# Substitutions in a nanobody against a Streptomyces barstar-domain protein

The site on this barstar (barnase inhibitor) domain-containing protein from Streptomyces posed a problem of mixed chemistry. Its helices presented acidic side chains, which are costly to remove from water, beside a tryptophan and small nonpolar residues that favor burial. All structures and binding outcomes described here were computed, and none was measured.

Target sequence: MRTAQDGGGAVPRPLAAVLDGSTPAGVLTWPADRPVADALAAARDAGWSGAALDLEGALDKAEFMERCARALRLPQWFGRNWDALADCLTDLSWCPAEGGRLLVLTGWQGYASAVPEEWSVFEEVLADAVGYWRGTDTGLAVIMARGAARGGS

Starting nanobody: ELQLVESGGGLVQAGGSLTVSCAASGRLSDFRNLAWSRQAPGKERELVAGISRGGRIEYADTVKGRFTISRDNAKNTLYLQMNSLKPEDTAMYYCAASRSYDMDSLSYYGYWGQGTQVTVSG

The two are predicted to dock like this:
Amino acid sequence: MRTAQDGGGAVPRPLAAVLDGSTPAGVLTWPADRPVADALAAARDAGWSGAALDLEGALDKAEFMERCARALRLPQWFGRNWDALADCLTDLSWCPAEGGRLLVLTGWQGYASAVPEEWSVFEEVLADAVGYWRGTDTGLAVIMARGAARGGS
Amino acid sequence: ELQLVESGGGLVQAGGSLTVSCAASGRLSDFRNLAWSRQAPGKERELVAGISRGGRIEYADTVKGRFTISRDNAKNTLYLQMNSLKPEDTAMYYCAASRSYDMDSLSYYGYWGQGTQVTVSG
């Protein structure tokens, strides 16, 4: 017997638990067959702000940082290096949120494969930012979406 | 506040090996990046090898395959094992530490030791 999925519009458990406060915000799983728009909508409905960072086709640090600047509406003074990104991810005052913040990454496997050392730095930056916000009244949740047809193996 | 003290330098013949060490007064594990740099006579200081808190390692092209950076958090010590030494490796070797996520420029390192001289003859 195949286990029935939740009712089609239900928010997947990892995100639902973060949004209702029963689980601390952090890096979350997301089903490959669900649109990331559902995550952003669930966050919005729960009073969280959301941003989608689409890295499809980004293969170097300059393009990566430009995508971050647009997706997170980073201020004009953003220095486009890892320290600057870390500072911005622990500030986010230009993206106010009542419940917390959700960041959804899509198309990231190509960048991670092209520049694995830089990707490792980014993962550290994200983990530290998640940790910073965990000590506050609002959290930072991150979804690393894999997408259904990803050729990044 | 962090104090870094290098040791282990000396005179060695070309083709030989030498390990330099860096002892710290504070916990090295508190820094995101640790590095060795060197300055040869008449040249600008250059990064030689770096190691992140997470274990990522980078080397200058001129030393790849010959030098190994490592650290021992229990002994609070950073090491540089230098094999197959050449006269052009002659330099003052400096230990450095950084709180920066970025590791590929000298400007990211805010804590420096006094250096230990390595001289390669022959």

Residues are numbered sequentially along each chain, without an antibody scheme. The site comprised target W82, D83, A86, S120, V121, E124, V125 and D128. All substitutions were in the nanobody, and each mutant was built from and compared with the current lead, the best design up to that point.

## 1. S105T

S105, in CDR3, had no stable contact with the target. The predicted effect of S105T was positive, and the mutant became the current lead. T105 made no stable contact either, but other nanobody residues shifted. S52 gained a hydrogen bond to target E124, while R56 traded packing against target E117 for packing against S120 and a salt bridge to E124. The salt bridges from R53 to target E124 and from D102 to target K61 disappeared. The benefit may therefore have been indirect, perhaps through loop shape.

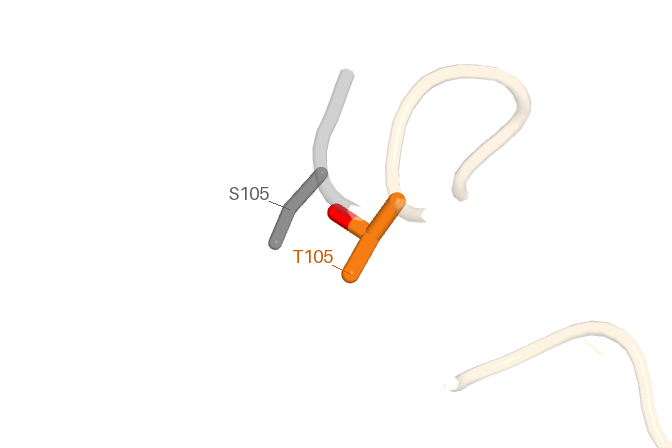
S105T is shown with the old side chain in gray and the new in orange; target residues, blue in close-ups, are too distant to appear. Throughout, dashed lines are the polar contacts of just the one model drawn; only those that persist from model to model count as bonds in the text.

## 2. S52I, G54E and Y101V

In CDR2, S52 hydrogen-bonded to target E124, which G54 only grazed. Y101, in CDR3, lay against target W82, D83, A86, V121, E124 and V125, and hydrogen-bonded to D128 and, through its backbone, to D83. With all three replaced, predicted binding was greatly reduced, and the mutant was discarded. No reliable complex emerged. Loss of the aromatic ring and added negative charge were plausible causes, but could not be separated.

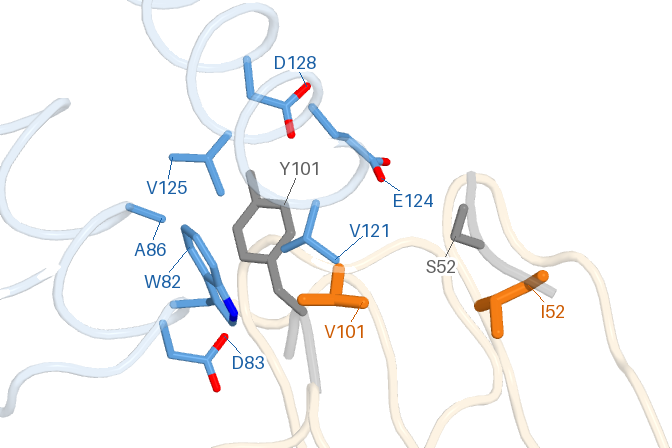
Y101V and S52I are shown with target W82, D83, A86, V121, E124, V125 and D128.

## 3. Y101N

Y101N alone replaced the tyrosine that spanned the target from W82 to D128. The modelled interface deteriorated severely, leaving the current lead in place. The mutant could not be positioned with confidence. Asparagine was probably too short and polar to cover the nonpolar patch and reach target D128.

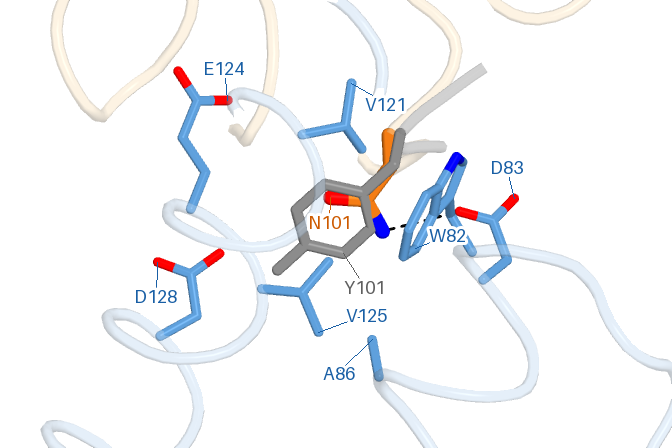
Y101N is shown with target W82, D83, A86, V121, E124, V125 and D128.

## 4. G54S, I57T and E58Q

Of these CDR2 residues, G54 brushed target E124, whereas I57 and E58 had no persistent contact. Predicted binding was essentially unchanged, and the substitutions were not kept. S54 packed against and hydrogen-bonded to target E124, and Q58 lightly touched target E117. The new polar contact may only have repaid the cost of displacing water.

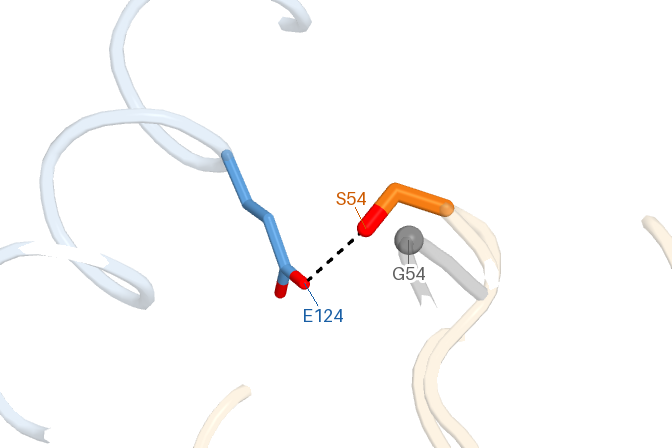
G54S is shown with target E124.

## 5. Y108H

Y108, in CDR3, did not consistently touch the target. Histidine had a roughly neutral predicted effect and was not adopted. H108 also lacked stable contacts, suggesting that this position contributed little to the interface.

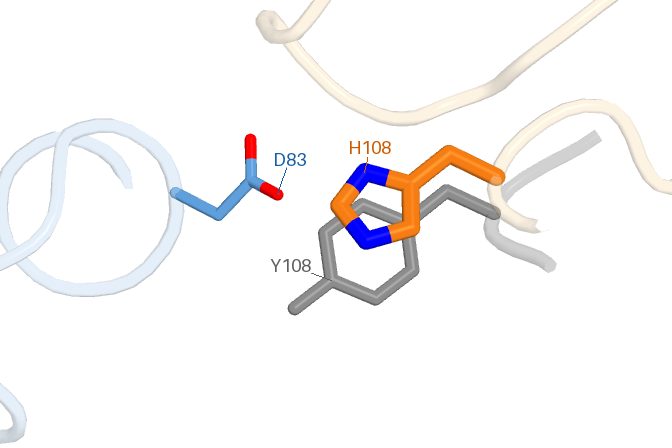
Y108H is shown with target D83.

## 6. S52R, S100H and D102R

S52 hydrogen-bonded to target E124; in CDR3, S100 hydrogen-bonded to target D83 and D102 just reached it. The combined predicted effect was strongly negative, so the current lead stood. No dependable binding arrangement was found. Although positive charge might suit an acidic site, the larger side chains may have crowded it.

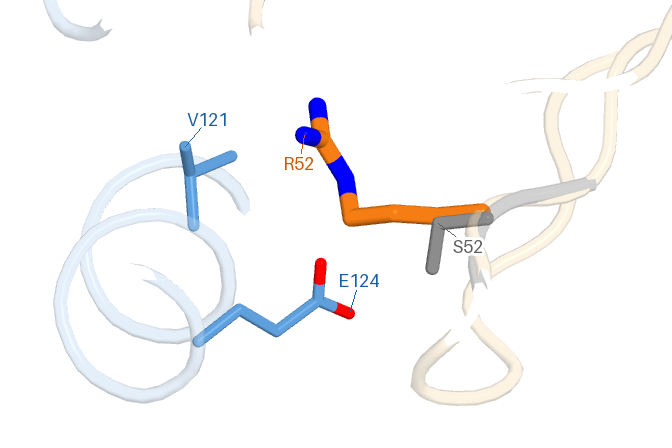
S52R is shown on the earlier design's pose, with target V121 and E124.

## 7. S100K

S100K put lysine in place of the serine that hydrogen-bonded to target D83. Predicted binding was reduced, and serine was retained. K100 packed against D83 without forming a hydrogen bond or salt bridge. Also lost were the S52 hydrogen bond to target E124, an R53 salt bridge to target D128 and R56 packing against target S120. The long side chain probably displaced the nanobody enough to disturb CDR2.

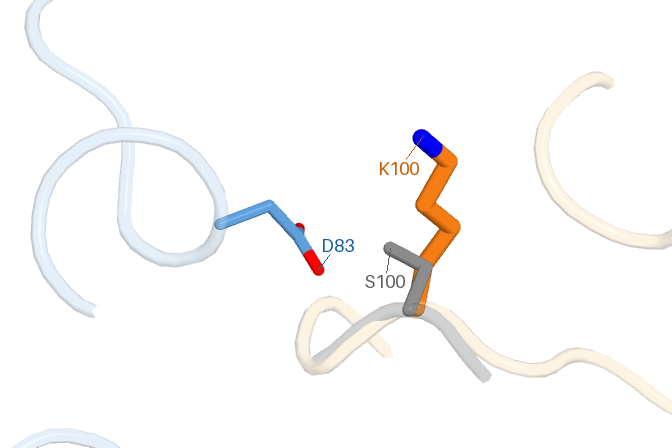
S100K is shown with target D83.

## 8. R53H

R53, in CDR2, formed a salt bridge with target D128. With histidine there, the modelled interface improved, and R53H joined S105T in the current lead. H53 both hydrogen-bonded to D128 and packed against it. A compact polar ring may have fitted this spot better than a long, flexible cation.

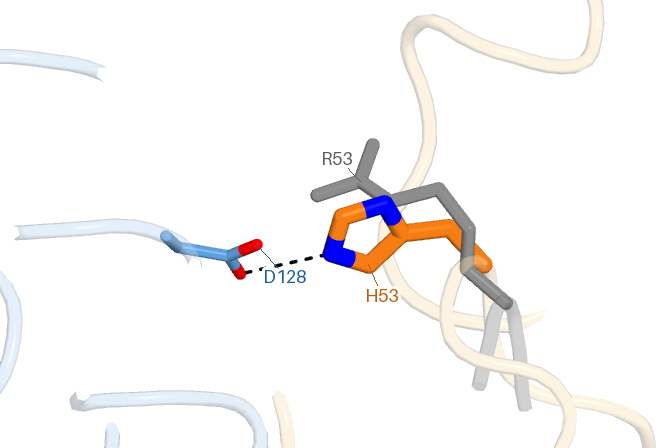
R53H is shown with target D128.

## 9. G54N, R56F and S100Y

G54 grazed target E124, and S100 hydrogen-bonded to target D83. R56, in CDR2, lay along target S120, V121 and E124, forming a salt bridge with the last. Replacing all three sharply reduced predicted binding, and the mutant was dropped. Its placement on the target was uncertain. The missing charge at position 56 or the bulk at position 100 could have contributed.

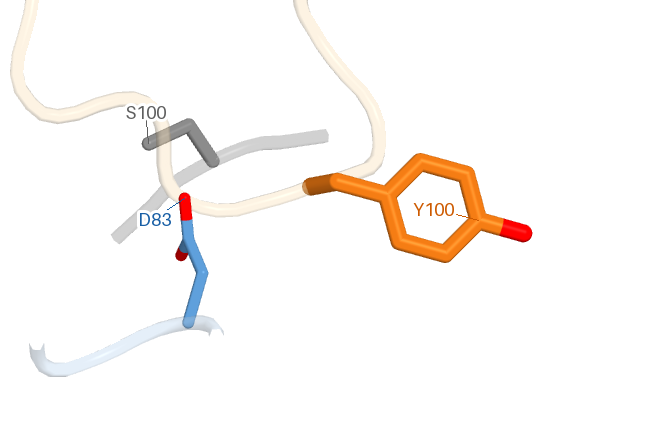
S100Y is shown on the earlier design's pose, with target D83.

## 10. H53D

H53D exchanged the histidine that packed against and hydrogen-bonded to target D128 for aspartate. The predicted effect was negative, and histidine stayed. D53 made no lasting contact, and Y101 lost its packing against target V121. Repulsion between D53 and target D128 was a likely cause.

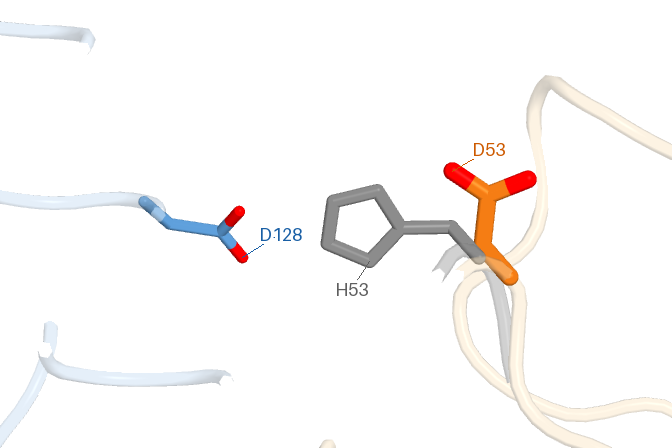
H53D is shown with target D128.

## 11. Y101H

Y101 still covered the patch around target W82 and V125 and hydrogen-bonded to D83 and D128. With histidine in its place, the modelled interface deteriorated greatly, and tyrosine was kept. No trustworthy complex was obtained. An aromatic ring alone was apparently insufficient, perhaps because histidine is shorter and more polar.

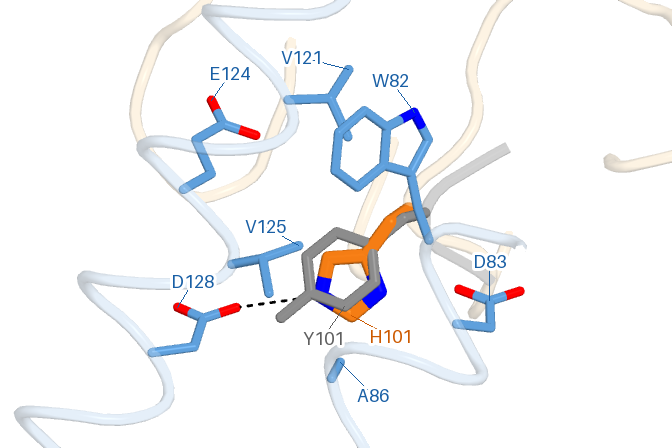
Y101H is shown with target W82, D83, A86, V121, E124, V125 and D128.

## 12. S52F, R56W and Y101F

S52 and R56 engaged target E124 by a hydrogen bond and a salt bridge, while Y101 covered the nonpolar patch and bonded to target D128. Predicted binding of the triple mutant was heavily reduced, and it was set aside. Its binding geometry was unresolved. Each substitution removed a polar partner for a target carboxylate, but the cost of losing the tyrosine hydroxyl was not isolated.

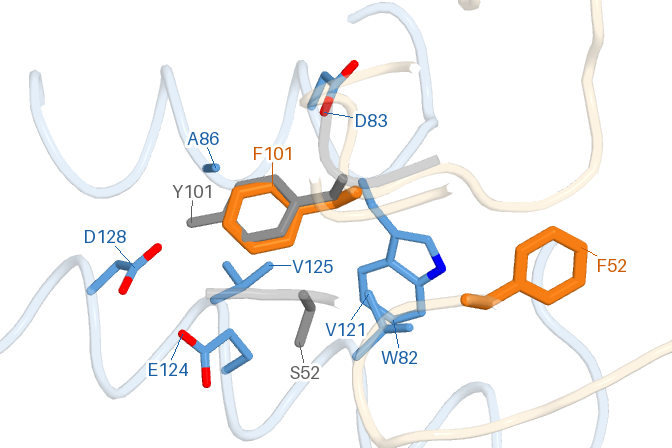
Y101F and S52F are shown with target W82, D83, A86, V121, E124, V125 and D128.

## 13. S100N

S100N swapped the hydroxyl that bonded to target D83 for an amide. The modelled interface deteriorated, and the current lead was retained. N100 kept a hydrogen bond to D83 and added packing against it, so the contacts did not explain the loss. Together with S100K, the result suggested a preference for a small side chain.

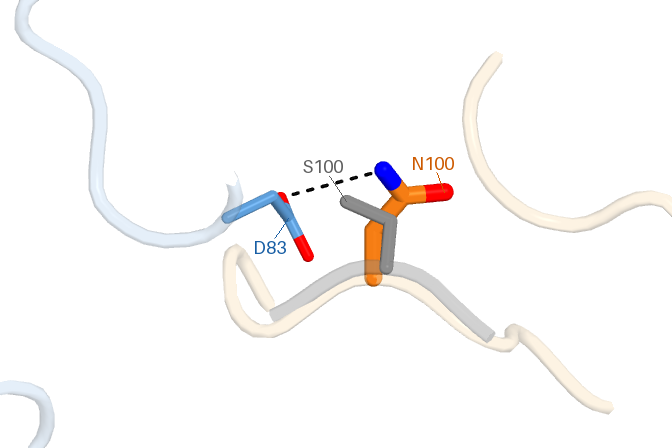
S100N is shown with target D83.

## 14. R32K, N33I and E58F

R32, in CDR1, formed a salt bridge with target D128; neighboring N33 and E58 in CDR2 had no stable contacts. Predicted binding was improved, and all three substitutions entered the current lead. K32 only brushed D128, and neither I33 nor F58 engaged the target consistently. The contacts did not account for the gain, and no single substitution could be credited.

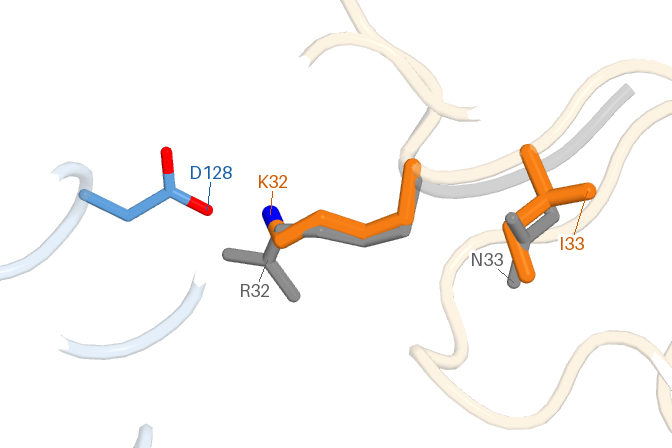
R32K and N33I are shown with target D128.

## 15. R56N

R56 packed against target S120, V121 and E124 and paired with the charge of E124. Asparagine had a negative predicted effect and was not kept. N56 made only a hydrogen bond to E124, suggesting that arginine's reach, charge or both mattered.

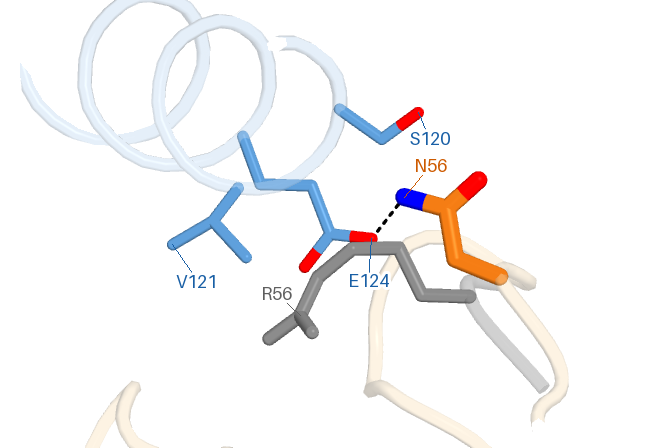
R56N is shown with target S120, V121 and E124.

## The best design and what the predictions favored

Mutant 14 was the best overall, carrying R32K, N33I, R53H, E58F and S105T. Its interface was confidently modelled, and predicted binding was greatly improved over the start.

Final nanobody: ELQLVESGGGLVQAGGSLTVSCAASGRLSDFKILAWSRQAPGKERELVAGISHGGRIFYADTVKGRFTISRDNAKNTLYLQMNSLKPEDTAMYYCAASRSYDMDTLSYYGYWGQGTQVTVSG

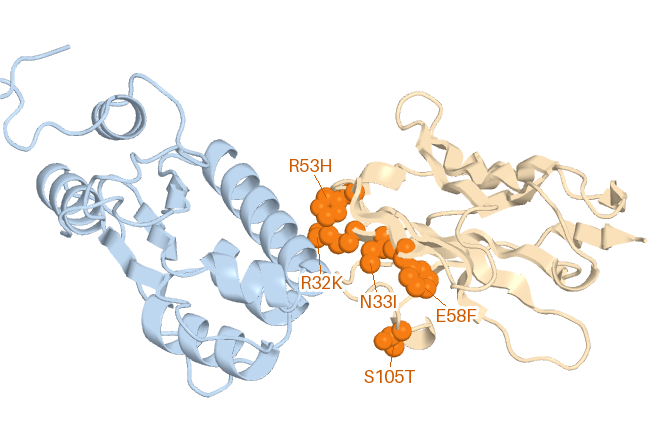
The final complex is shown with the target in pale blue, the nanobody in pale orange and side chains that differ from the start as orange spheres.

The predictions favored a tyrosine at nanobody position 101, covering target W82, A86, V121 and V125 while hydrogen-bonding to D128 and, through its backbone, to D83. Around it, they favored well-sized partners for the target's acids: a small serine at 100 for D83, histidine at 53 for D128, and a long, charged arginine at 56 for E124 and the adjacent S120 and V121. Nanobody S52 and the G54 backbone also hydrogen-bonded to target E124, although neither position was varied alone.

The predictions disfavored smaller residues at 101, larger ones at 100, an acid at 53 and a short, neutral side chain at 56. Every combination that put bulk at 52 also fared poorly. Despite the site's acidity, added positive charge was not enough, and fit appeared to matter more.